The target was a carbohydrate binding X2 domain-containing protein from Bacillota.

Target sequence: MRINKKILLTVSPETATFDLNTDGDSYADVVLTVAVSNGTVTIGDIYNGETKLTKVAHYTETGGKVTLLKAYLETLTEADYTIKIETSQGNVTAIVKVVDTTEEV

Starting nanobody, numbered sequentially along the chain: EVQLVESGGGLVQTGDSLRLSCAASGSTSGIEIMAWFRQAPGKQRELVARVTIRGTTDYADFAKVRFTISRDTAKQTVYLQMSSLRPEDTAVYYCAVARLPEDYWGQGTQVTVSS

In silico complex, binder last:
Amino acid sequence: MRINKKILLTVSPETATFDLNTDGDSYADVVLTVAVSNGTVTIGDIYNGETKLTKVAHYTETGGKVTLLKAYLETLTEADYTIKIETSQGNVTAIVKVVDTTEEV
Amino acid sequence: EVQLVESGGGLVQTGDSLRLSCAASGSTSGIEIMAWFRQAPGKQRELVARVTIRGTTDYADFAKVRFTISRDTAKQTVYLQMSSLRPEDTAVYYCAVARLPEDYWGQGTQVTVSS
Repeated sequence: MRINKKILLTVSPETATFDLNTDGDSYADVVLTVAVSNGTVTIGDIYNGETKLTKVAHYTETGGKVTLLKAYLETLTEADYTIKIETSQGNVTAIVKVVDTTEEV
Repeated sequence: EVQLVESGGGLVQTGDSLRLSCAASGSTSGIEIMAWFRQAPGKQRELVARVTIRGTTDYADFAKVRFTISRDTAKQTVYLQMSSLRPEDTAVYYCAVARLPEDYWGQGTQVTVSS
């Protein structure tokens, strides 16, 4: 990485929603795409807050596309979670909002 | 620690079926997820399928129709039933488990599909 050249490292979306309502449109894997304006990026460790995530339990990754698995997200309580993605070009963060729009019966 | 012993790989022809097995031993209490990954020559290791302790399954797109993952919790064993095999399924197949915060991996078993 050049110190004097601005490399734009991004994650898209920067905020995503996972809904515990199994009948809803957001009860699905959450995809976070990491991109860099110049060169290539490799994905290192990924964290939810202080908790390191693993490829077996929590996510898959191919070519900068990080997929947080529904089977993991459904174990979380309602809150906003800061997902940190370490990369060869620096760190990026995204917010995953876990909500529950399930109607009371 | 968790030890993983894979079996069932081999050489088959296009269209054949094959069943992979992987038995977990050692400190197996707390295993939450069992999975199969594969790595073809020159490619990155990729998920094939995973199954949770609650029985929820997740498949890669290429596997959704032709492959079935299943788990025998009493034996701490995970299976991958592969049908309609194609040459592009040729890879080393790895058993993996999550016993958080760690992933454990098997040594891999070779599957070769000839045309």

All structures and binding outcomes described here were predicted computationally, and none was measured.

## Design 1

Judged against the parent sequence, initially the starting nanobody, R50M/D58F/L100W conferred diminished predicted binding. In CDR2, R50 had hydrogen-bonded to the backbone of target V56 and lain against target L69, while binder D58 sat near the like-charged target D29. L100 in CDR3 had contacted target H58. The variant could not be placed reliably, so its own contacts were unknown, but methionine cannot reproduce arginine's hydrogen bonding.

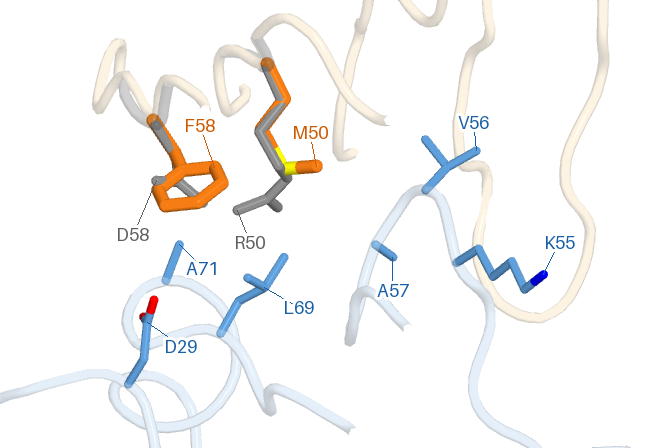
R50M and D58F overlaid on the parent pose near target D29, V56 and L69, with old side chains gray, new ones orange and target residues blue. The close-ups each come from a single predicted structure, whose polar contacts are dashed; the text counts only contacts that most of the models share.

## Design 2

The computed verdict on R50Q/V97P/D103S was reduced binding, with no dependable pose. D103 in CDR3 had hydrogen-bonded to target T54 and to the backbone of target K55 and V56. Serine and glutamine are shorter than the residues they replaced and lack their charges, so both anchors may have weakened. Proline could also have distorted CDR3 at position 97, which had only grazed target V56.

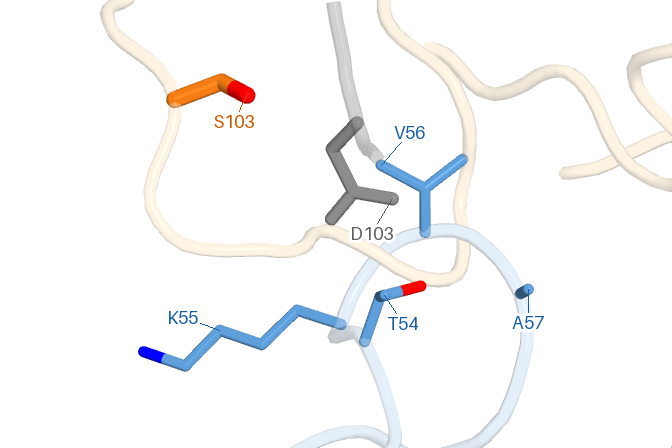
D103S overlaid on the parent pose beside target T54, K55 and V56.

## Design 3

A96S/L100F/D103S in the binder was expected to lower affinity for the target. The binding mode became uncertain although R50 was retained. Loss of the D103 carboxylate was a plausible cause, but it could not be separated from adding a hydroxyl near target V56 or an aromatic ring near target H58.

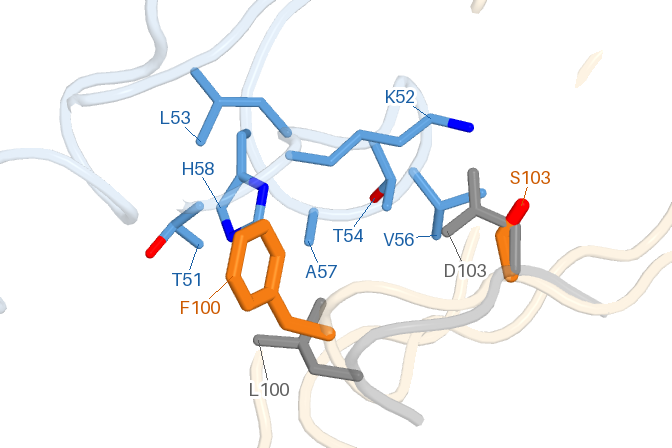
D103S and L100F overlaid on the parent pose near target T54, V56 and H58.

## Design 4

I33V/P101A/D103T, compared with the parent sequence, was predicted to reduce affinity, and no reliable complex emerged. I33 in CDR1 had rested on target V56 and A57, whereas P101 made only marginal contact with target T54. Threonine, like serine, may have been a poor substitute for a carboxylate accepting hydrogen bonds from the target loop.

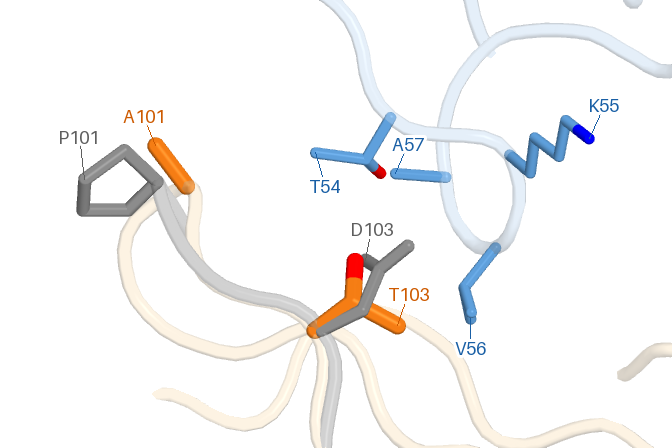
D103T and P101A overlaid on the parent pose near target T54 and V56.

## Design 5

For R50M/V97Y/A98Y, modelled binding worsened. The variant, whose position remained unresolved, lacked the R50 hydrogen bond and carried adjacent tyrosines in CDR3, one replacing an alanine that had contacted target V56 and A57. Either the lost bond or the combined bulk might have been responsible.

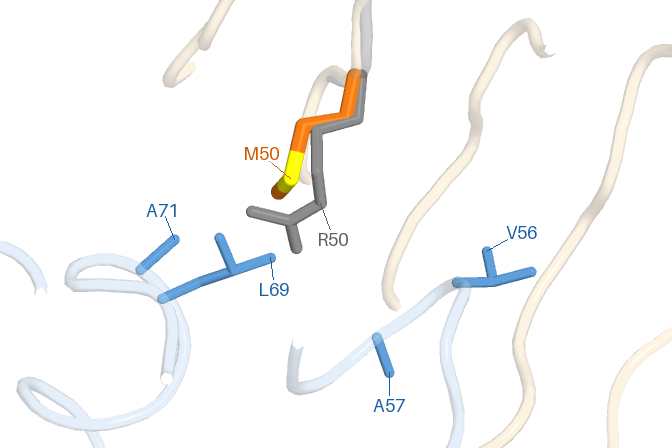
R50M overlaid on the parent pose near target V56 and L69.

## Design 6

Relative to the parent sequence, R50K/A96V/D103F conferred diminished predicted binding and gave no trustworthy pose. Lysine kept the charge of R50 but not its broad guanidinium group, and phenylalanine could make none of the side-chain hydrogen bonds of D103. Valine also added bulk close to target V56.

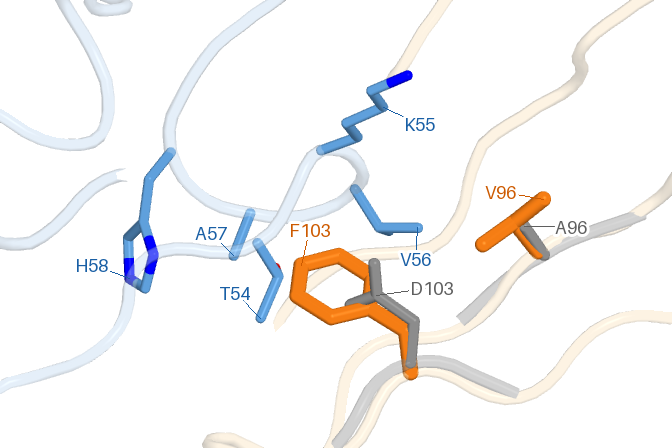
D103F and A96V overlaid on the parent pose near target T54, K55 and V56.

## Design 7

The computed verdict on I33V/A98Y/L100D was greatly improved binding. V33 maintained contact with target V56 and A57. Y98 covered those same residues and extended to target T54 and H58, while D100 made no persistent contact. The tyrosine thus appeared to take over from L100 at target H58, and its wider coverage may explain the gain, although it was not tested alone. This design became the parent sequence.

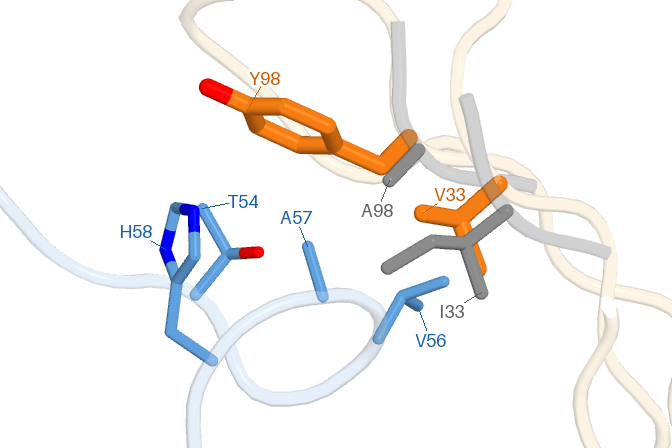
A98Y and I33V against target T54, V56, A57 and H58.

## Design 8

V33A/T52H/D103E in the binder was expected to raise affinity. Binder T52 in CDR2 had made no lasting contact, but histidine reached target A71 and hydrogen-bonded to the backbone of target A57. A33 retained contact only with target A57. E103 kept a carboxylate and the hydrogen bond to target T54, though not the backbone bonds of D103.

Elsewhere, binder R50 gained a hydrogen bond to target T60, framework residue F37 met target K55, and binder A96 settled against target V56. The benefit may therefore have included a small reseating of the interface. All three substitutions were carried forward.

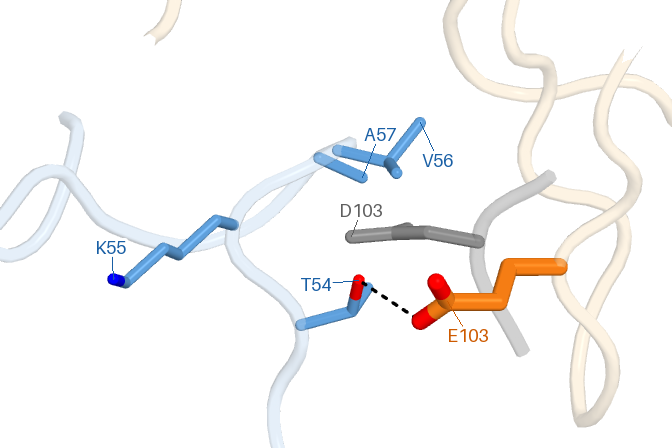
D103E beside target T54, K55 and V56.

## Design 9

A35G/R50G/A96T, compared with the new parent sequence, was predicted to reduce affinity sharply, leaving the pose uncertain. R50 had by then been bonding to target T60 and the backbone of target K55 while contacting target L69, and glycine offered no side chain for any of this. The other substitutions altered two alanines bordering target V56.

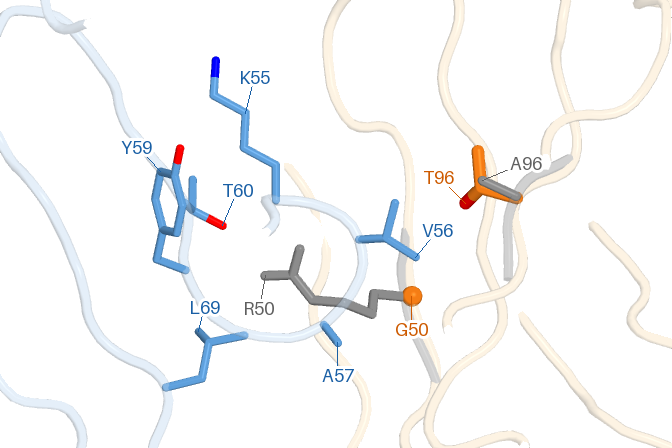
R50G and A96T overlaid on the parent pose near target K55, V56, T60 and L69.

## Design 10

With H52T/R54K/Y98A, modelled binding worsened greatly, and no well-defined complex was obtained. Two reversions removed the histidine at target A57 and A71 and the tyrosine covering the loop around target V56. Binder R54 in CDR2 had formed a salt bridge with target E74, which lysine could in principle preserve, so the lost rings seemed the likelier explanation.

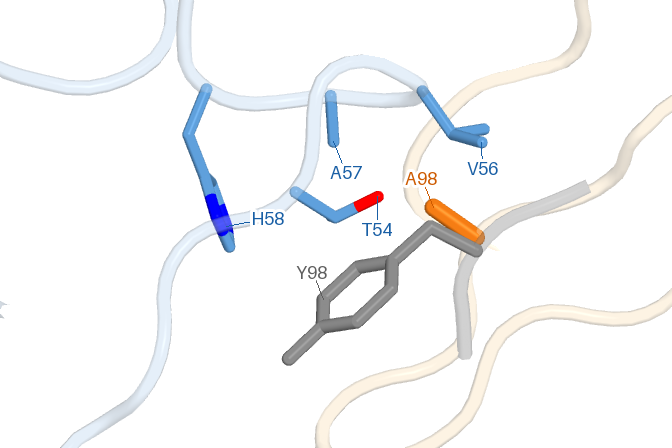
Y98A overlaid on the parent pose near target T54, V56, A57 and H58.

## Design 11

Judged against the parent sequence, R50K/D58N/E103L conferred much weaker predicted binding. Binder D58 had only brushed target T60 and L69, whereas R50 and E103 both supplied hydrogen bonds. No reliable placement was found, plausibly because leucine removed the acid facing target T54 and lysine could not match the geometry of arginine.

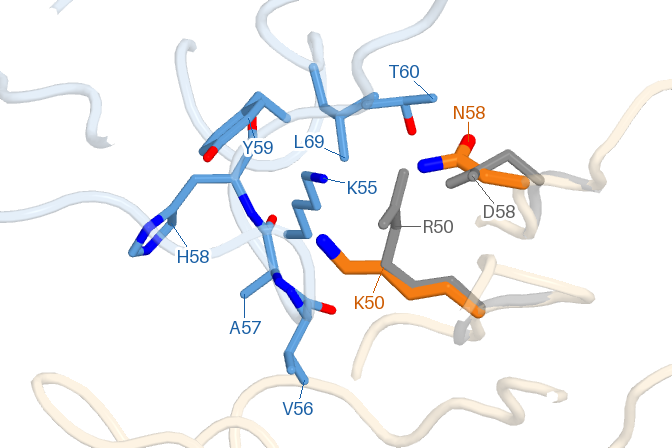
R50K and D58N overlaid on the parent pose near target K55, T60 and L69.

## Design 12

The computed verdict on A35D/R50N/R54N was strongly reduced binding, again without a credible pose. The asparagines were probably too short to replace the arginines, and neither was charged, precluding the salt bridge to target E74. Aspartate at binder position 35 also introduced a charge beside the hydrophobic target V56.

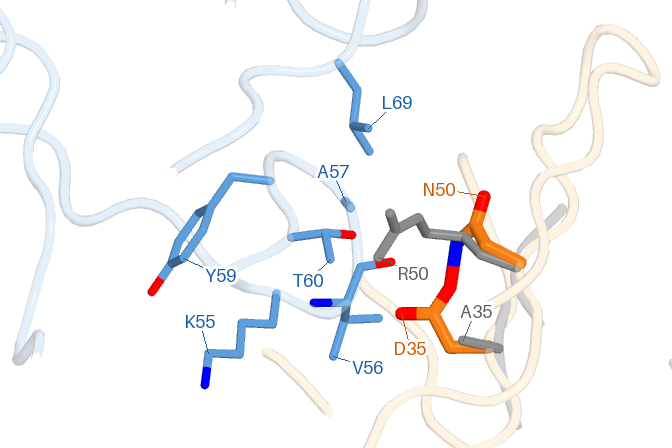
R50N and A35D overlaid on the parent pose near target K55, V56 and T60.

## Design 13

R54K/Y98S/P101Y in the binder was expected to raise affinity. Binder K54 preserved the salt bridge with target E74. S98 gave up target H58 but stayed against target V56 and A57, and it hydrogen-bonded to target T54 as E103 lost that bond. Where P101 had made no stable contact, Y101 lay against target T51, L53, H58 and Y72 and hydrogen-bonded to the last of these.

Binder E32 also gained a hydrogen bond to target H58, and A33 regained contact with target V56. Relocating the CDR3 aromatic ring appeared to broaden the interface, although the contributions were not isolated. This design became the parent sequence.

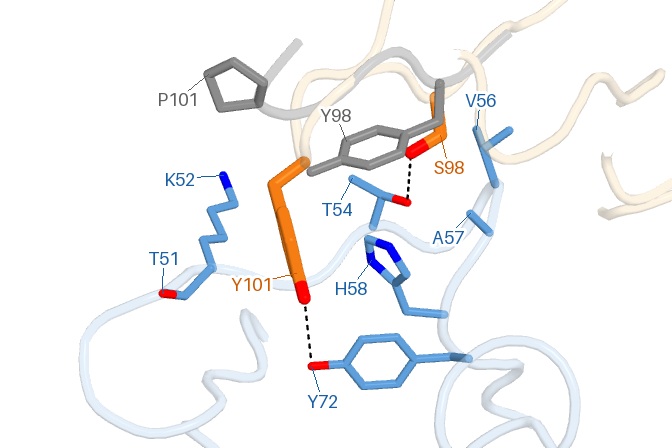
Y98S and P101Y near target T51, T54, V56, H58 and Y72.

## Design 14

E32S/V97I/S98W, compared with that parent, was predicted to reduce affinity substantially, and its pose was unresolved. Serine may have been too short to sustain the contacts of E32 with target A57 and H58. Tryptophan removed the hydroxyl bonded to target T54. Because position 98 had previously accommodated tyrosine, any crowding would presumably reflect the larger ring or the presence of Y101.

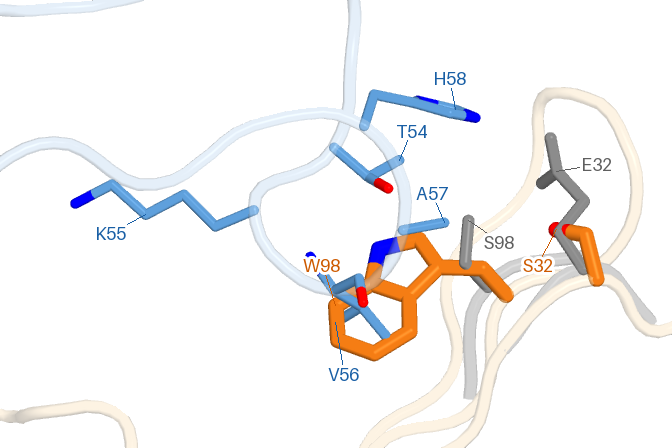
S98W and E32S overlaid on the parent pose near target T54, A57 and H58.

## Design 15

For D58N/S98P/Y101N, modelled binding worsened markedly. Binder D58 had been peripheral, just reaching target L69. The two CDR3 substitutions, however, removed the S98 hydroxyl and the ring lying against target L53 and Y72, and proline may have strained the loop. The pose was too uncertain to distinguish these effects.

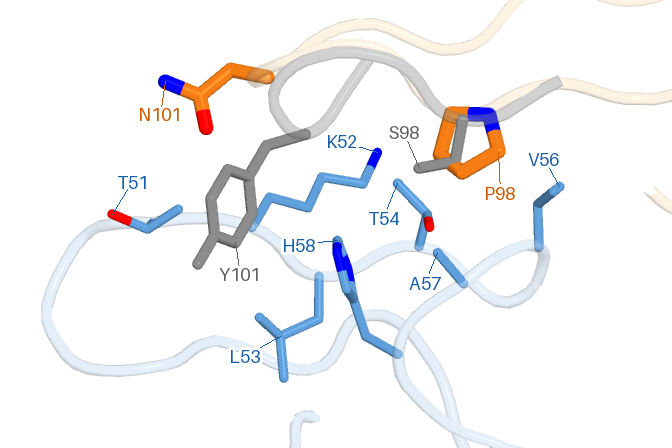
Y101N and S98P overlaid on the parent pose near target T51, L53, T54 and H58.

## Design 16

Judged against the parent sequence, H52F/S98V/Y101T conferred greatly diminished predicted binding. Binder F52 contacted target A57 and L69 in addition to A71, and V98 lay against target T54, V56 and A57 without the serine's hydrogen bond. T101 merely skimmed target T51 and K52. The binder also lost E32 packing at target H58, A33 contact with target V56 and the E103 bond to the backbone of target K55. The added hydrophobic contact apparently could not offset the loss of the tyrosine and these supporting interactions.

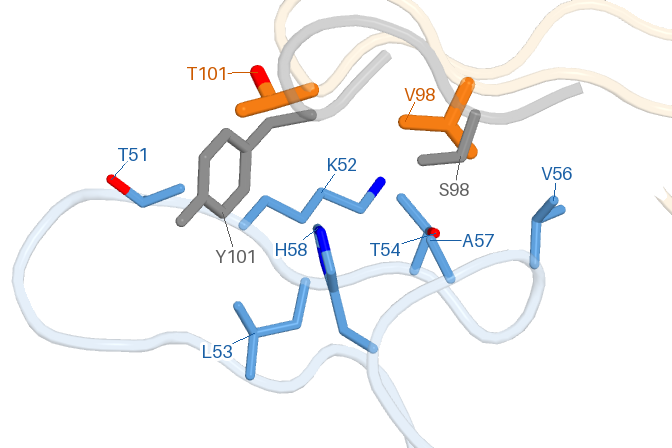
Y101T and S98V near target T51, K52, T54 and V56.

## The resulting binder

Design 13 was the best overall, with a confidently modelled interface and far better predicted binding than the starting nanobody. It differed from the start by I33A/T52H/R54K/A98S/L100D/P101Y/D103E.

Final sequence: EVQLVESGGGLVQTGDSLRLSCAASGSTSGIEAMAWFRQAPGKQRELVARVHIKGTTDYADFAKVRFTISRDTAKQTVYLQMSSLRPEDTAVYYCAVSRDYEEYWGQGTQVTVSS

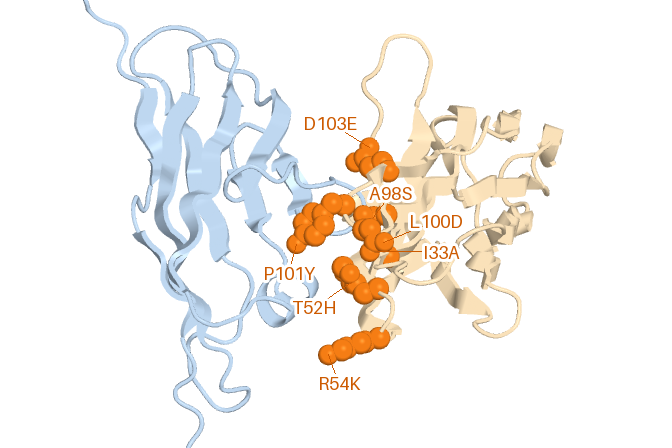
The final complex, with the target pale blue, the binder pale orange and side chains differing from the start shown as orange spheres.

The predictions favored a binder that enclosed the target loop around V56, using small side chains at binder positions 33, 96 and 98 alongside framework F37 and W105. They also favored polar partners for the loop's exposed backbone: arginine at binder position 50, which additionally bonded to target T60, and an acid at 103. At the margins, the preferred binder residues were Y101 against target L53, H58 and Y72, E32 at target H58, H52 at target A71, and a positive charge at 54 opposite target E74. With tyrosine at 101, serine at 98 supplied a hydrogen bond to target T54.

The predictions argued against replacing R50, even with lysine, removing the acid at 103, or shrinking Y101, since every design that did so fared worse. As substitutions were always made in groups, these preferences remained inferences from combinations.